# An antibody Fv against sirohydrochlorin chelatase

The target is sirohydrochlorin chelatase from Tepidiphilus, or possibly one domain of it.

Target sequence: MNTTPAVILFAHGARDPQWAEPVLAVAQQLRQSLPGAFVQPAFLEFLPPGLPEAVEVALARGHRRVVLVPVFIAVGGHLREDLPRLVDSVRAAHPDVSIEVLPALGATESVRRAMADTVLEWVVGGV

Starting heavy and light chains, each numbered sequentially: VH: EVQLVESGGDLVKPGGSLKLSCAASGFTFSKYWMSWVRQTPDKRLEWVATINDDGSETYYPDSVKGRFTISRDNAKNTLYLQMSSLKSEDSAMYYCARLFLKYVFLFQYWGQGTLVTVSA VL: DIVMTQSPSSLTVTAGEKVTMSCTSSQSVYHILYLEDMLTWYQQKPGQPPKVLIYWADYRASGVPDRFTGSGSGTDFTLTISSVQAEDLAVYYCQNDVTSNYTFGGGTKLELK

Structure prediction before any mutation:
């Protein structure tokens, strides 16, 4: 059994695959920083893989602990209901898998600080 | 245990028709995409047809498009391949296969095959 | 269509030897959303259907022995058997599972002396 958690970067998705580029960049950086780590983007709509498919890949590689990271500024509207429902359906399909849902990245202080620092550099200092 | 059992292979004349069946067991058939893959006498493997989980979408290479029809009966856990206008180059062992993921044509499980021979 | 080319067409080796075989695709099999090279290796033993051996270039399928290693990226891929066993007598096929027609290579037949 592989005890290292599988990391799923969960994002909304869009019909244009280029929408996913920021999430793919984060995944690639994580894979480089943690050689051998399972890091997989997954999408709510429009783009493969969906969450069920991403979990299947993790299972095929021996992972039984999944950490789901919502790549959102905030969780609101229909996503507040849709994400828990989707996660529960995946838990029901795979009762031997532990799925931990972390806070949305936008809810973290370090991410919000990075956003604010970037805006400040554009507005005040420019270059 | 995933099991796929093909049947219906036969000797047919060029221009003839044949319907293959694949009985599935050991998994929830209606949740998986299914394919037919054939192996010709020279041992080359060729994808033939794919059907999605509810049967609403089907996919074929140009070599069989318009002549072959894949279908499924989820109530009977059975996959089908209706072949028509058969040619000698359609002679092959026909395998039923289950896909690993939706939209990813990795053939995770294969049956034992059923032999189709097209000759005059 | 992506053309998959395997070499050599056959190999004859002594048990315990290291074997390598190659698979080259006419264009990249990289899937930008999965972040994986969608190249799968199948093993077909005599009288049996093919069986998944290595998926997505370098991941061993469940139950596949450690002596089988997949490597490569983009268009050039290698299957290595570090110490060939008698039960490894088979034809090995590579396949792209990323684009239309999902084509297979012509196979490499492994035989023991």
């Amino acid at each position: 059994m592989n005890t290292t958690p599988a990391v799923i970067l969960f994002a909304h998705g869009a019909r244009d695959p280029q929408w996913a580029e920021p999430v793919l960049a984060v995944a690639q950086q994580l894979r480089q920083s943690l050689p051998g780590a399972f890091v997989q983007p997954a999408f709510l709509e429009f783009l493969p893989p969906g969450l069920p498919e991403a979990v299947e890949v993790a299972l095929a590689r021996g992972h039984r602990r999944v950490v789901l990271v919502p790549v959102f500024i905030a969780v609101g509207g229909h996503l507040r209901e849709d994400l828990p429902r989707l996660v529960d359906s995946v838990r029901a399909a795979h009762p031997d898998v532990s799925i931990e849902v972390l806070p949305a990245l936008g809810a973290t202080e370090s991410v919000r600080r990075a956003m604010a620092d970037t805006v400040l550099e554009w507005v005040v200092g420019g270059v | 245990e995933v099991q796929l059992v093909e049947s219906g292979g036969d000797l047919v004349k060029p221009g003839g028709s044949l319907k293959l069946s694949c009985a599935a067991s050991g998994f929830t058939f209606s949740k998986y995409w299914m394919s037919w893959v054939r192996q010709t006498p020279d041992k080359r493997l060729e994808w033939v047809a794919t059907i999605n989980d509810d049967g609403s979408e089907t996919y074929y290479p140009d070599s069989v498009k318009g002549r072959f029809t894949i279908s499924r009966d989820n109530a009977k856990n059975t996959l089908y391949l209706q072949m028509s206008s058969l040619k000698s180059e359609d002679s092959a062992m026909y395998y039923c296969a289950r896909l690993f993921l939706k939209y990813v044509f990795l053939f995770q499980y294969w049956g034992q095959g059923t032999l189709v021979t097209v000759s005059a | 269509d992506i053309v998959m080319t395997q070499s050599p067409s056959s190999l004859t080796v002594t048990a315990g030897e290291k074997v390598t075989m190659s698979c080259t695709s006419s264009q990249s099999v990289y899937h930008i959303l999965y972040l994986e090279d969608m190249l799968t290796w199948y093993q077909q033993k005599p009288g049996q259907p093919p069986k998944v051996l290595i998926y997505w270039a370098d991941y061993r399928a469940s139950g596949v022995p450690d002596r089988f290693t997949g490597s490569g990226s983009g268009t050039d891929f290698t299957l290595t058997i570090s110490s060939v066993q008698a039960e490894d007598l088979a034809v090995y096929y590579c396949q792209n599972d990323v684009t239309s027609n999902y084509t297979f290579g012509g196979g490499t037949k492994l035989e023991l002396k």

All structures here are models, and the effects on binding are computed estimates that no experiment has tested.

## Heavy CDR3 and light CDR1

The first design swaps heavy phenylalanine 100 to tyrosine and is predicted to bind far more weakly than the start. Heavy Phe100 lies against Val57 and Ala60, nonpolar residues on a target helix. With tyrosine, the antibody cannot be placed reliably on the target. The only addition is a hydroxyl, so the site may lack room for it or a partner to make up for the water it sheds. The starting design remains the current lead.

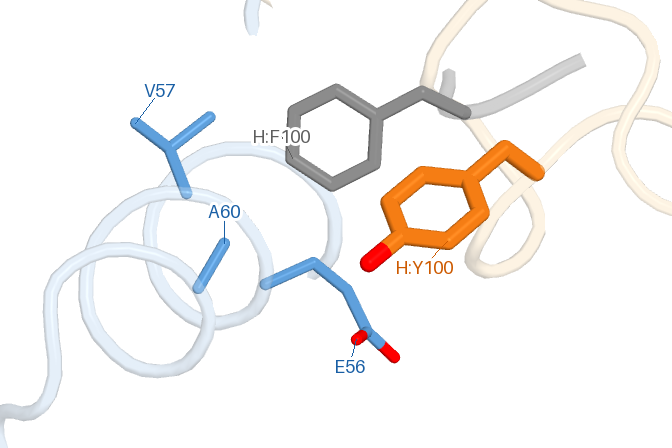
Heavy phenylalanine 100 to tyrosine, with the old side chain in gray, the new one in orange and target Glu56, Val57 and Ala60 in blue. Here and below, any dashes link polar atoms that lie close in one sampled model; the text counts only contacts that most of the models share.

Swapping light leucine 35 to serine, in CDR1, gives a much weaker predicted binder. The leucine nestles among target Leu24, Gln28, Arg31 and Pro41, and its backbone forms a hydrogen bond with Arg31. The serine model yields no trustworthy arrangement. Serine has the same backbone groups, so the likelier problem is that a small polar side chain cannot fill this space. Leucine stays.

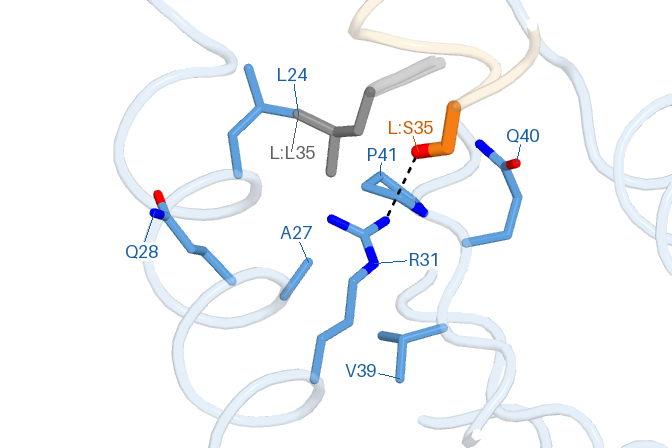
Light leucine 35 to serine, near target Leu24, Gln28, Arg31 and Pro41.

The next design pairs heavy tyrosine 103 to histidine with heavy valine 104 to phenylalanine. It is expected to bind far more weakly and is dropped. Neither original residue touches the target consistently, and the new docking is uncertain, so contacts do not explain the loss. A change in the shape of CDR3 is one possibility.

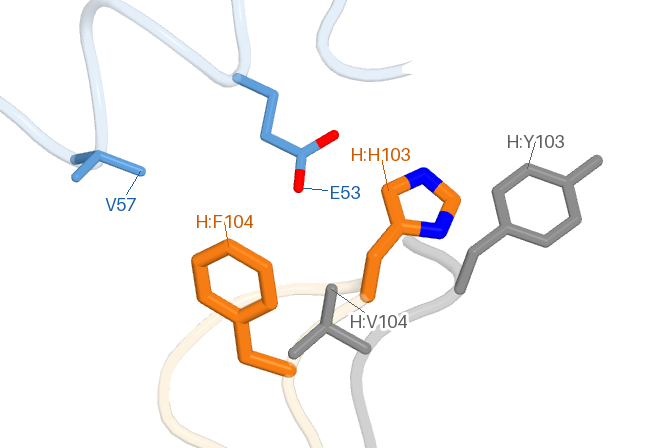
Heavy tyrosine 103 to histidine and valine 104 to phenylalanine, with target Glu53 and Val57.

With heavy lysine 102 to aspartate and light leucine 33 to glycine, predicted binding is much weaker than in the current lead. Heavy Lys102 only grazes target Glu53, while light Leu33 covers target Leu24, Phe43, Leu47 and Pro48 and bonds to Gln40 through its backbone. No dependable complex emerges after the swaps. Aspartate could repel Glu53, and glycine gives up a hydrophobic side chain while loosening the loop. Either could be responsible, and neither is kept.

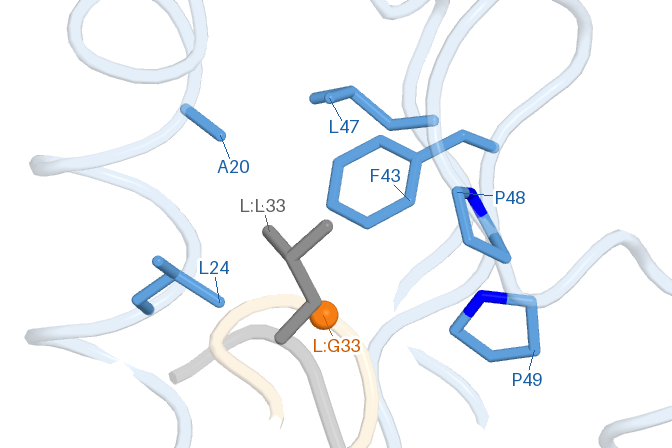
Light leucine 33 to glycine, facing target Leu24, Phe43, Leu47 and Pro48.

## Near target Glu53 and Arg61

Light tyrosine 34 to tryptophan comes together with light threonine 99 to asparagine, and the design is predicted to bind more tightly. Light Tyr34 rests only on target Pro49. Tryptophan keeps that contact, extends over Gln40, Glu53, Ala54 and Val57, and makes a backbone hydrogen bond to Arg31. Light position 99, in CDR3, has no lasting contact either way. The broader ring is thus the plausible source of the gain, though the swaps are not tested apart. Both enter the current lead.

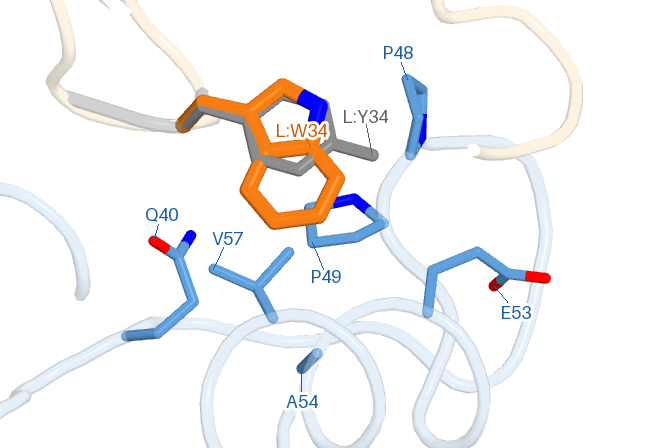
Light tyrosine 34 to tryptophan, among target Gln40, Pro49, Glu53, Ala54 and Val57.

Changing light glutamate 36 to aspartate leaves predicted binding about the same. Both acids form a salt bridge with target Arg61, whose long, flexible side chain can presumably accommodate a shorter partner. The current lead keeps glutamate.

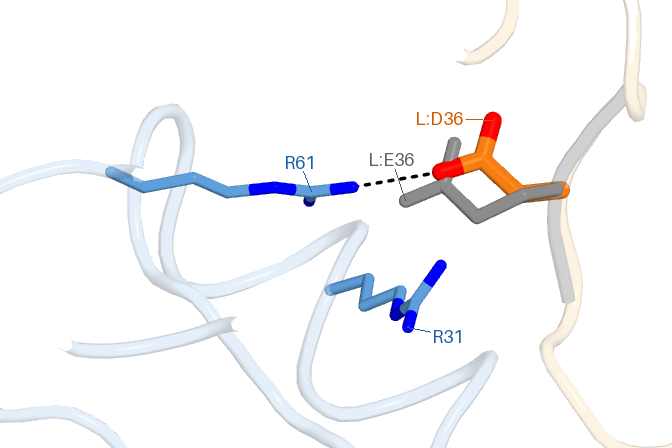
Light glutamate 36 to aspartate, beside target Arg31 and Arg61.

A design combining heavy leucine 101 to glycine and heavy lysine 102 to valine is predicted to bind much more weakly. In the current lead, heavy Leu101 leans on target Glu53 and Glu56, and heavy Lys102 on Glu53. Their replacements merely brush these residues, and heavy Tyr103 settles against Glu53 without making up the loss. Lost reach, lost positive charge and a floppier loop could all contribute. Both swaps are discarded.

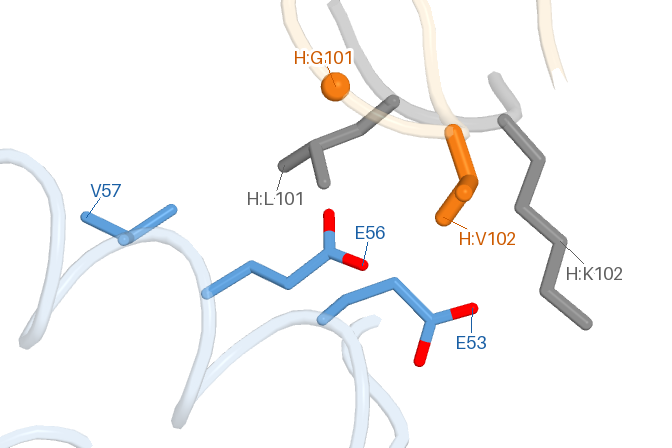
Heavy leucine 101 to glycine and lysine 102 to valine, opposite target Glu53, Glu56 and Val57.

Light glutamate 36 to lysine produces a design expected to bind far more weakly. The glutamate pairs with target Arg61, whereas the lysine version has no well-defined position on the target. Reversing the charge probably turns attraction into repulsion, especially with target Arg31 also nearby. The current lead is unchanged.

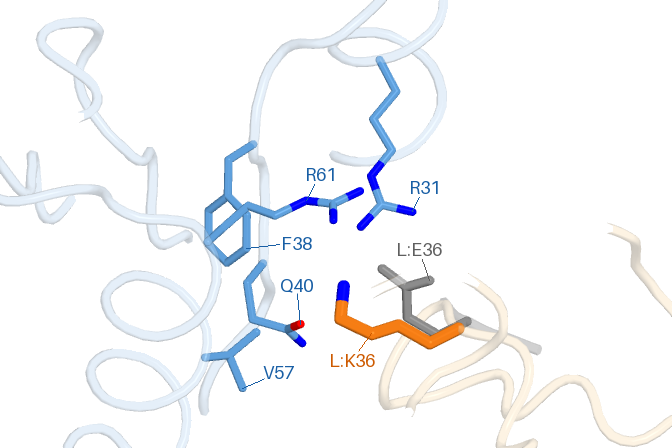
Light glutamate 36 to lysine, with target Arg31, Phe38, Gln40 and Arg61.

## Around target Val57 and Ala60

When light tyrosine 55 is swapped to tryptophan, the design is predicted to bind more tightly. This is a framework position, where tyrosine only skims target Ala60 and Arg61. Tryptophan sits against both and reaches Val57 too, apparently closing a gap along the helix. Light Leu33 loses its contact with target Phe43, a cost the design absorbs. Light Trp55 joins the current lead.

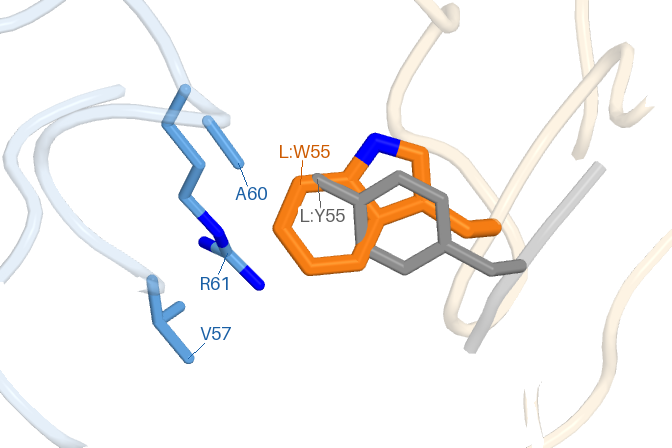
Light tyrosine 55 to tryptophan, against target Val57, Ala60 and Arg61.

Light tryptophan 34 to glutamine makes for much weaker predicted binding. Glutamine forms a hydrogen bond with target Gln40 and still touches Pro49, but gives up the ring's contacts with Glu53, Ala54 and Val57 and the backbone bond to Arg31. The neighbors shift as well. Heavy Phe100 leaves target Val57 and light Leu33 loses its bond to Gln40, while heavy Leu101 meets Val57 and heavy Tyr103 meets Pro49 and Glu53. This single swap supports the idea that broad coverage matters at light position 34, and tryptophan is retained.

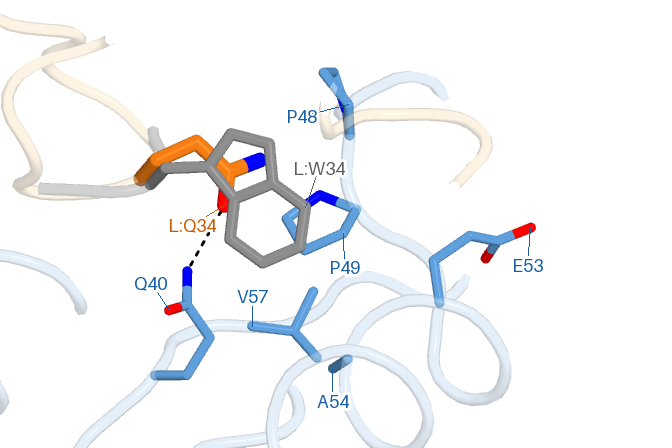
Light tryptophan 34 to glutamine, surrounded by target Gln40, Pro49, Glu53, Ala54 and Val57.

The design with heavy phenylalanine 100 to glutamine is predicted to bind more weakly. Where the ring covers target Val57 and Ala60, glutamine only just reaches Ala60. New contacts from heavy Leu101 to Val57 and from heavy Tyr103 to Glu53 may soften the loss. Together with the tyrosine result, this suggests a patch that prefers a wholly nonpolar partner, and phenylalanine stays.

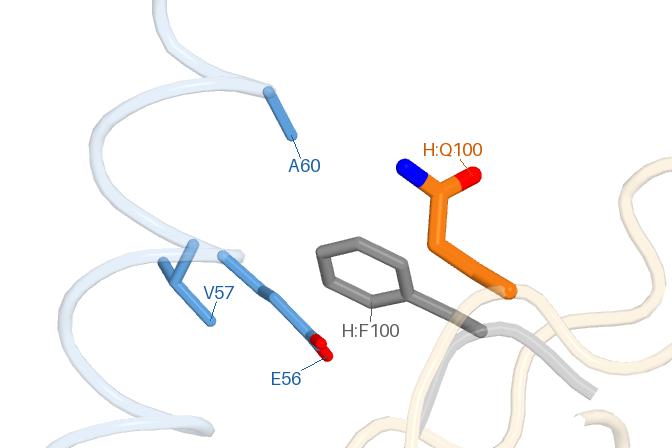
Heavy phenylalanine 100 to glutamine, next to target Glu56, Val57 and Ala60.

Heavy tyrosine 103 to histidine, this time alone, makes no real difference to predicted binding and is not adopted. Neither ring keeps in contact with the target. This casts suspicion on heavy Phe104 in the earlier pair, although the current lead has changed since then and that swap is never isolated.

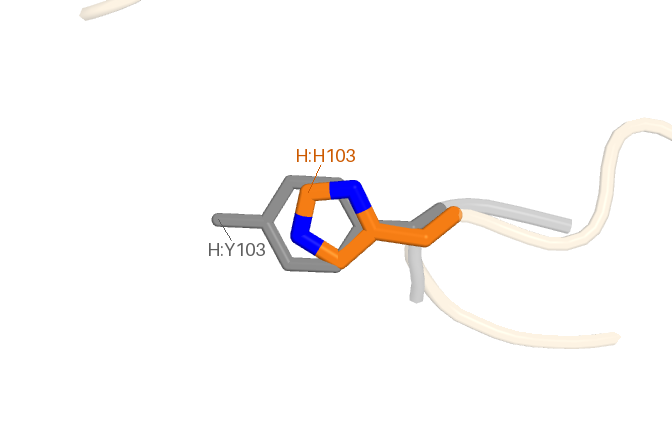
Heavy tyrosine 103 to histidine, with no target residue close enough to draw.

Another design makes two swaps, heavy phenylalanine 100 to tyrosine and light tyrosine 59 to lysine, and is expected to bind far more weakly. Heavy Tyr100 makes only glancing contact with target Glu56, Val57 and Ala60, in place of phenylalanine's close fit. Light Tyr59, in CDR2, lies along target Arg61 and hydrogen-bonds to its backbone. Lysine still lies there, but loses the bond and brings like charges together. Light Leu33 regains target Phe43, to little apparent benefit. Since heavy Tyr100 does poorly by itself, the lysine's share is unclear. Neither swap is carried forward.

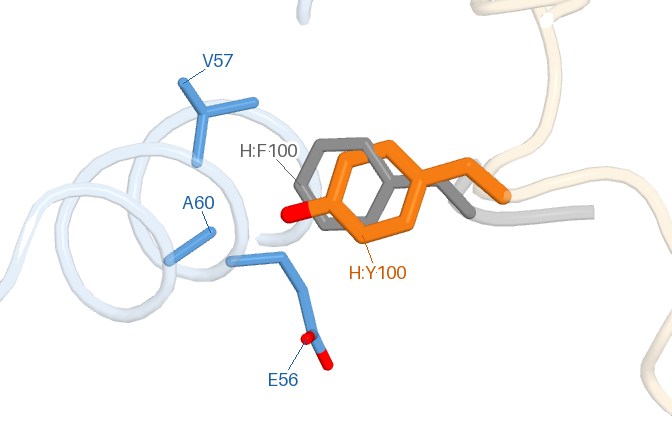
Heavy phenylalanine 100 to tyrosine, alongside target Glu56, Val57 and Ala60.

## Between target Arg31 and Arg61

Swapping light glutamate 36 to tryptophan gives a design predicted to bind more tightly. In the current lead, the glutamate forms salt bridges with both target Arg31 and Arg61. Tryptophan instead lies against these arginines and Phe38, and hydrogen-bonds to Gln40. Elsewhere, heavy Lys102 gains a salt bridge with target Glu53, and a backbone bond to Gln40 passes from light Leu33 to light Trp34.

Aromatic rings interact well with arginine's flat, positive tip, and exposed salt bridges are often worth little because water competes for them. That may explain why the two acids perform alike, lysine does badly and tryptophan does best. The swap is kept.

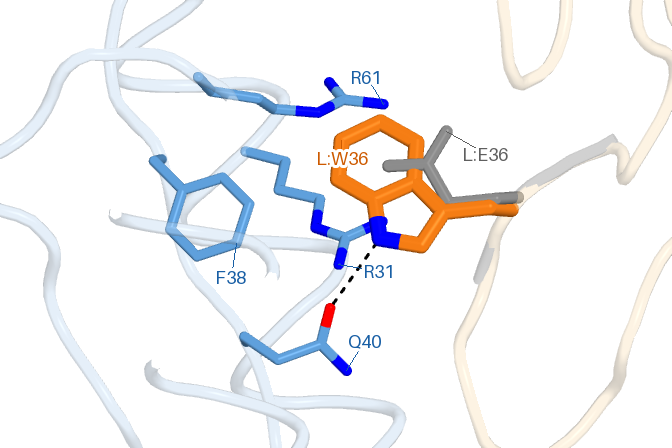
Light glutamate 36 to tryptophan, amid target Arg31, Phe38, Gln40 and Arg61.

## What the target wants

The best design overall carries light Trp34, Trp36, Trp55 and Asn99, with the heavy chain unchanged. It is predicted to bind far more tightly than the start, and its interface is modeled with confidence.

Final sequences: VH: EVQLVESGGDLVKPGGSLKLSCAASGFTFSKYWMSWVRQTPDKRLEWVATINDDGSETYYPDSVKGRFTISRDNAKNTLYLQMSSLKSEDSAMYYCARLFLKYVFLFQYWGQGTLVTVSA VL: DIVMTQSPSSLTVTAGEKVTMSCTSSQSVYHILWLWDMLTWYQQKPGQPPKVLIWWADYRASGVPDRFTGSGSGTDFTLTISSVQAEDLAVYYCQNDVNSNYTFGGGTKLELK

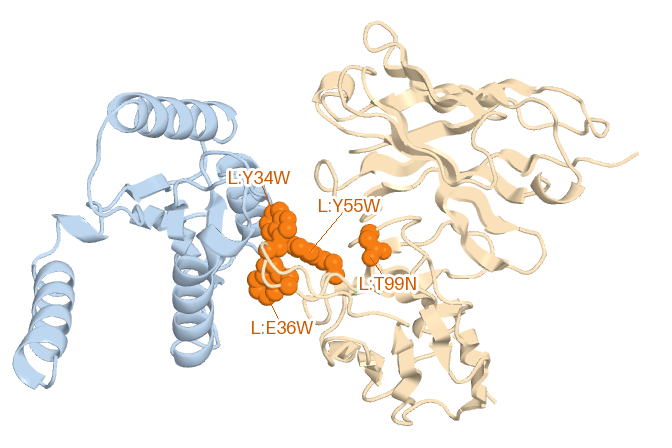
The whole final complex, with the target in pale blue, the antibody in pale orange and side chains that differ from the start as orange spheres.

The predictions favor broad aromatic coverage from the light chain: Trp34 spanning target Gln40, Pro49 and the helix around Ala54, Trp36 against Arg31, Phe38 and Arg61, and Trp55 along Val57, Ala60 and Arg61. Light Leu35 supplies nonpolar bulk near target Leu24 and Pro41, and light Leu33 covers Leu47 and Pro48. Light Tyr30, Trp56 and Tyr59 add contacts with target Gln28, Val57 and Arg61, respectively.

On the heavy chain, the models prefer Phe100 over target Val57 and Ala60. They also favor keeping the long Leu101 and positive Lys102 beside target Glu53, though these are changed only in paired swaps.

The predictions argue against positive charge near the target's arginines, polar groups at heavy position 100, and smaller polar side chains at light positions 34 and 35. Added bulk is favored where it reaches more of the target, as the light-chain tryptophans do.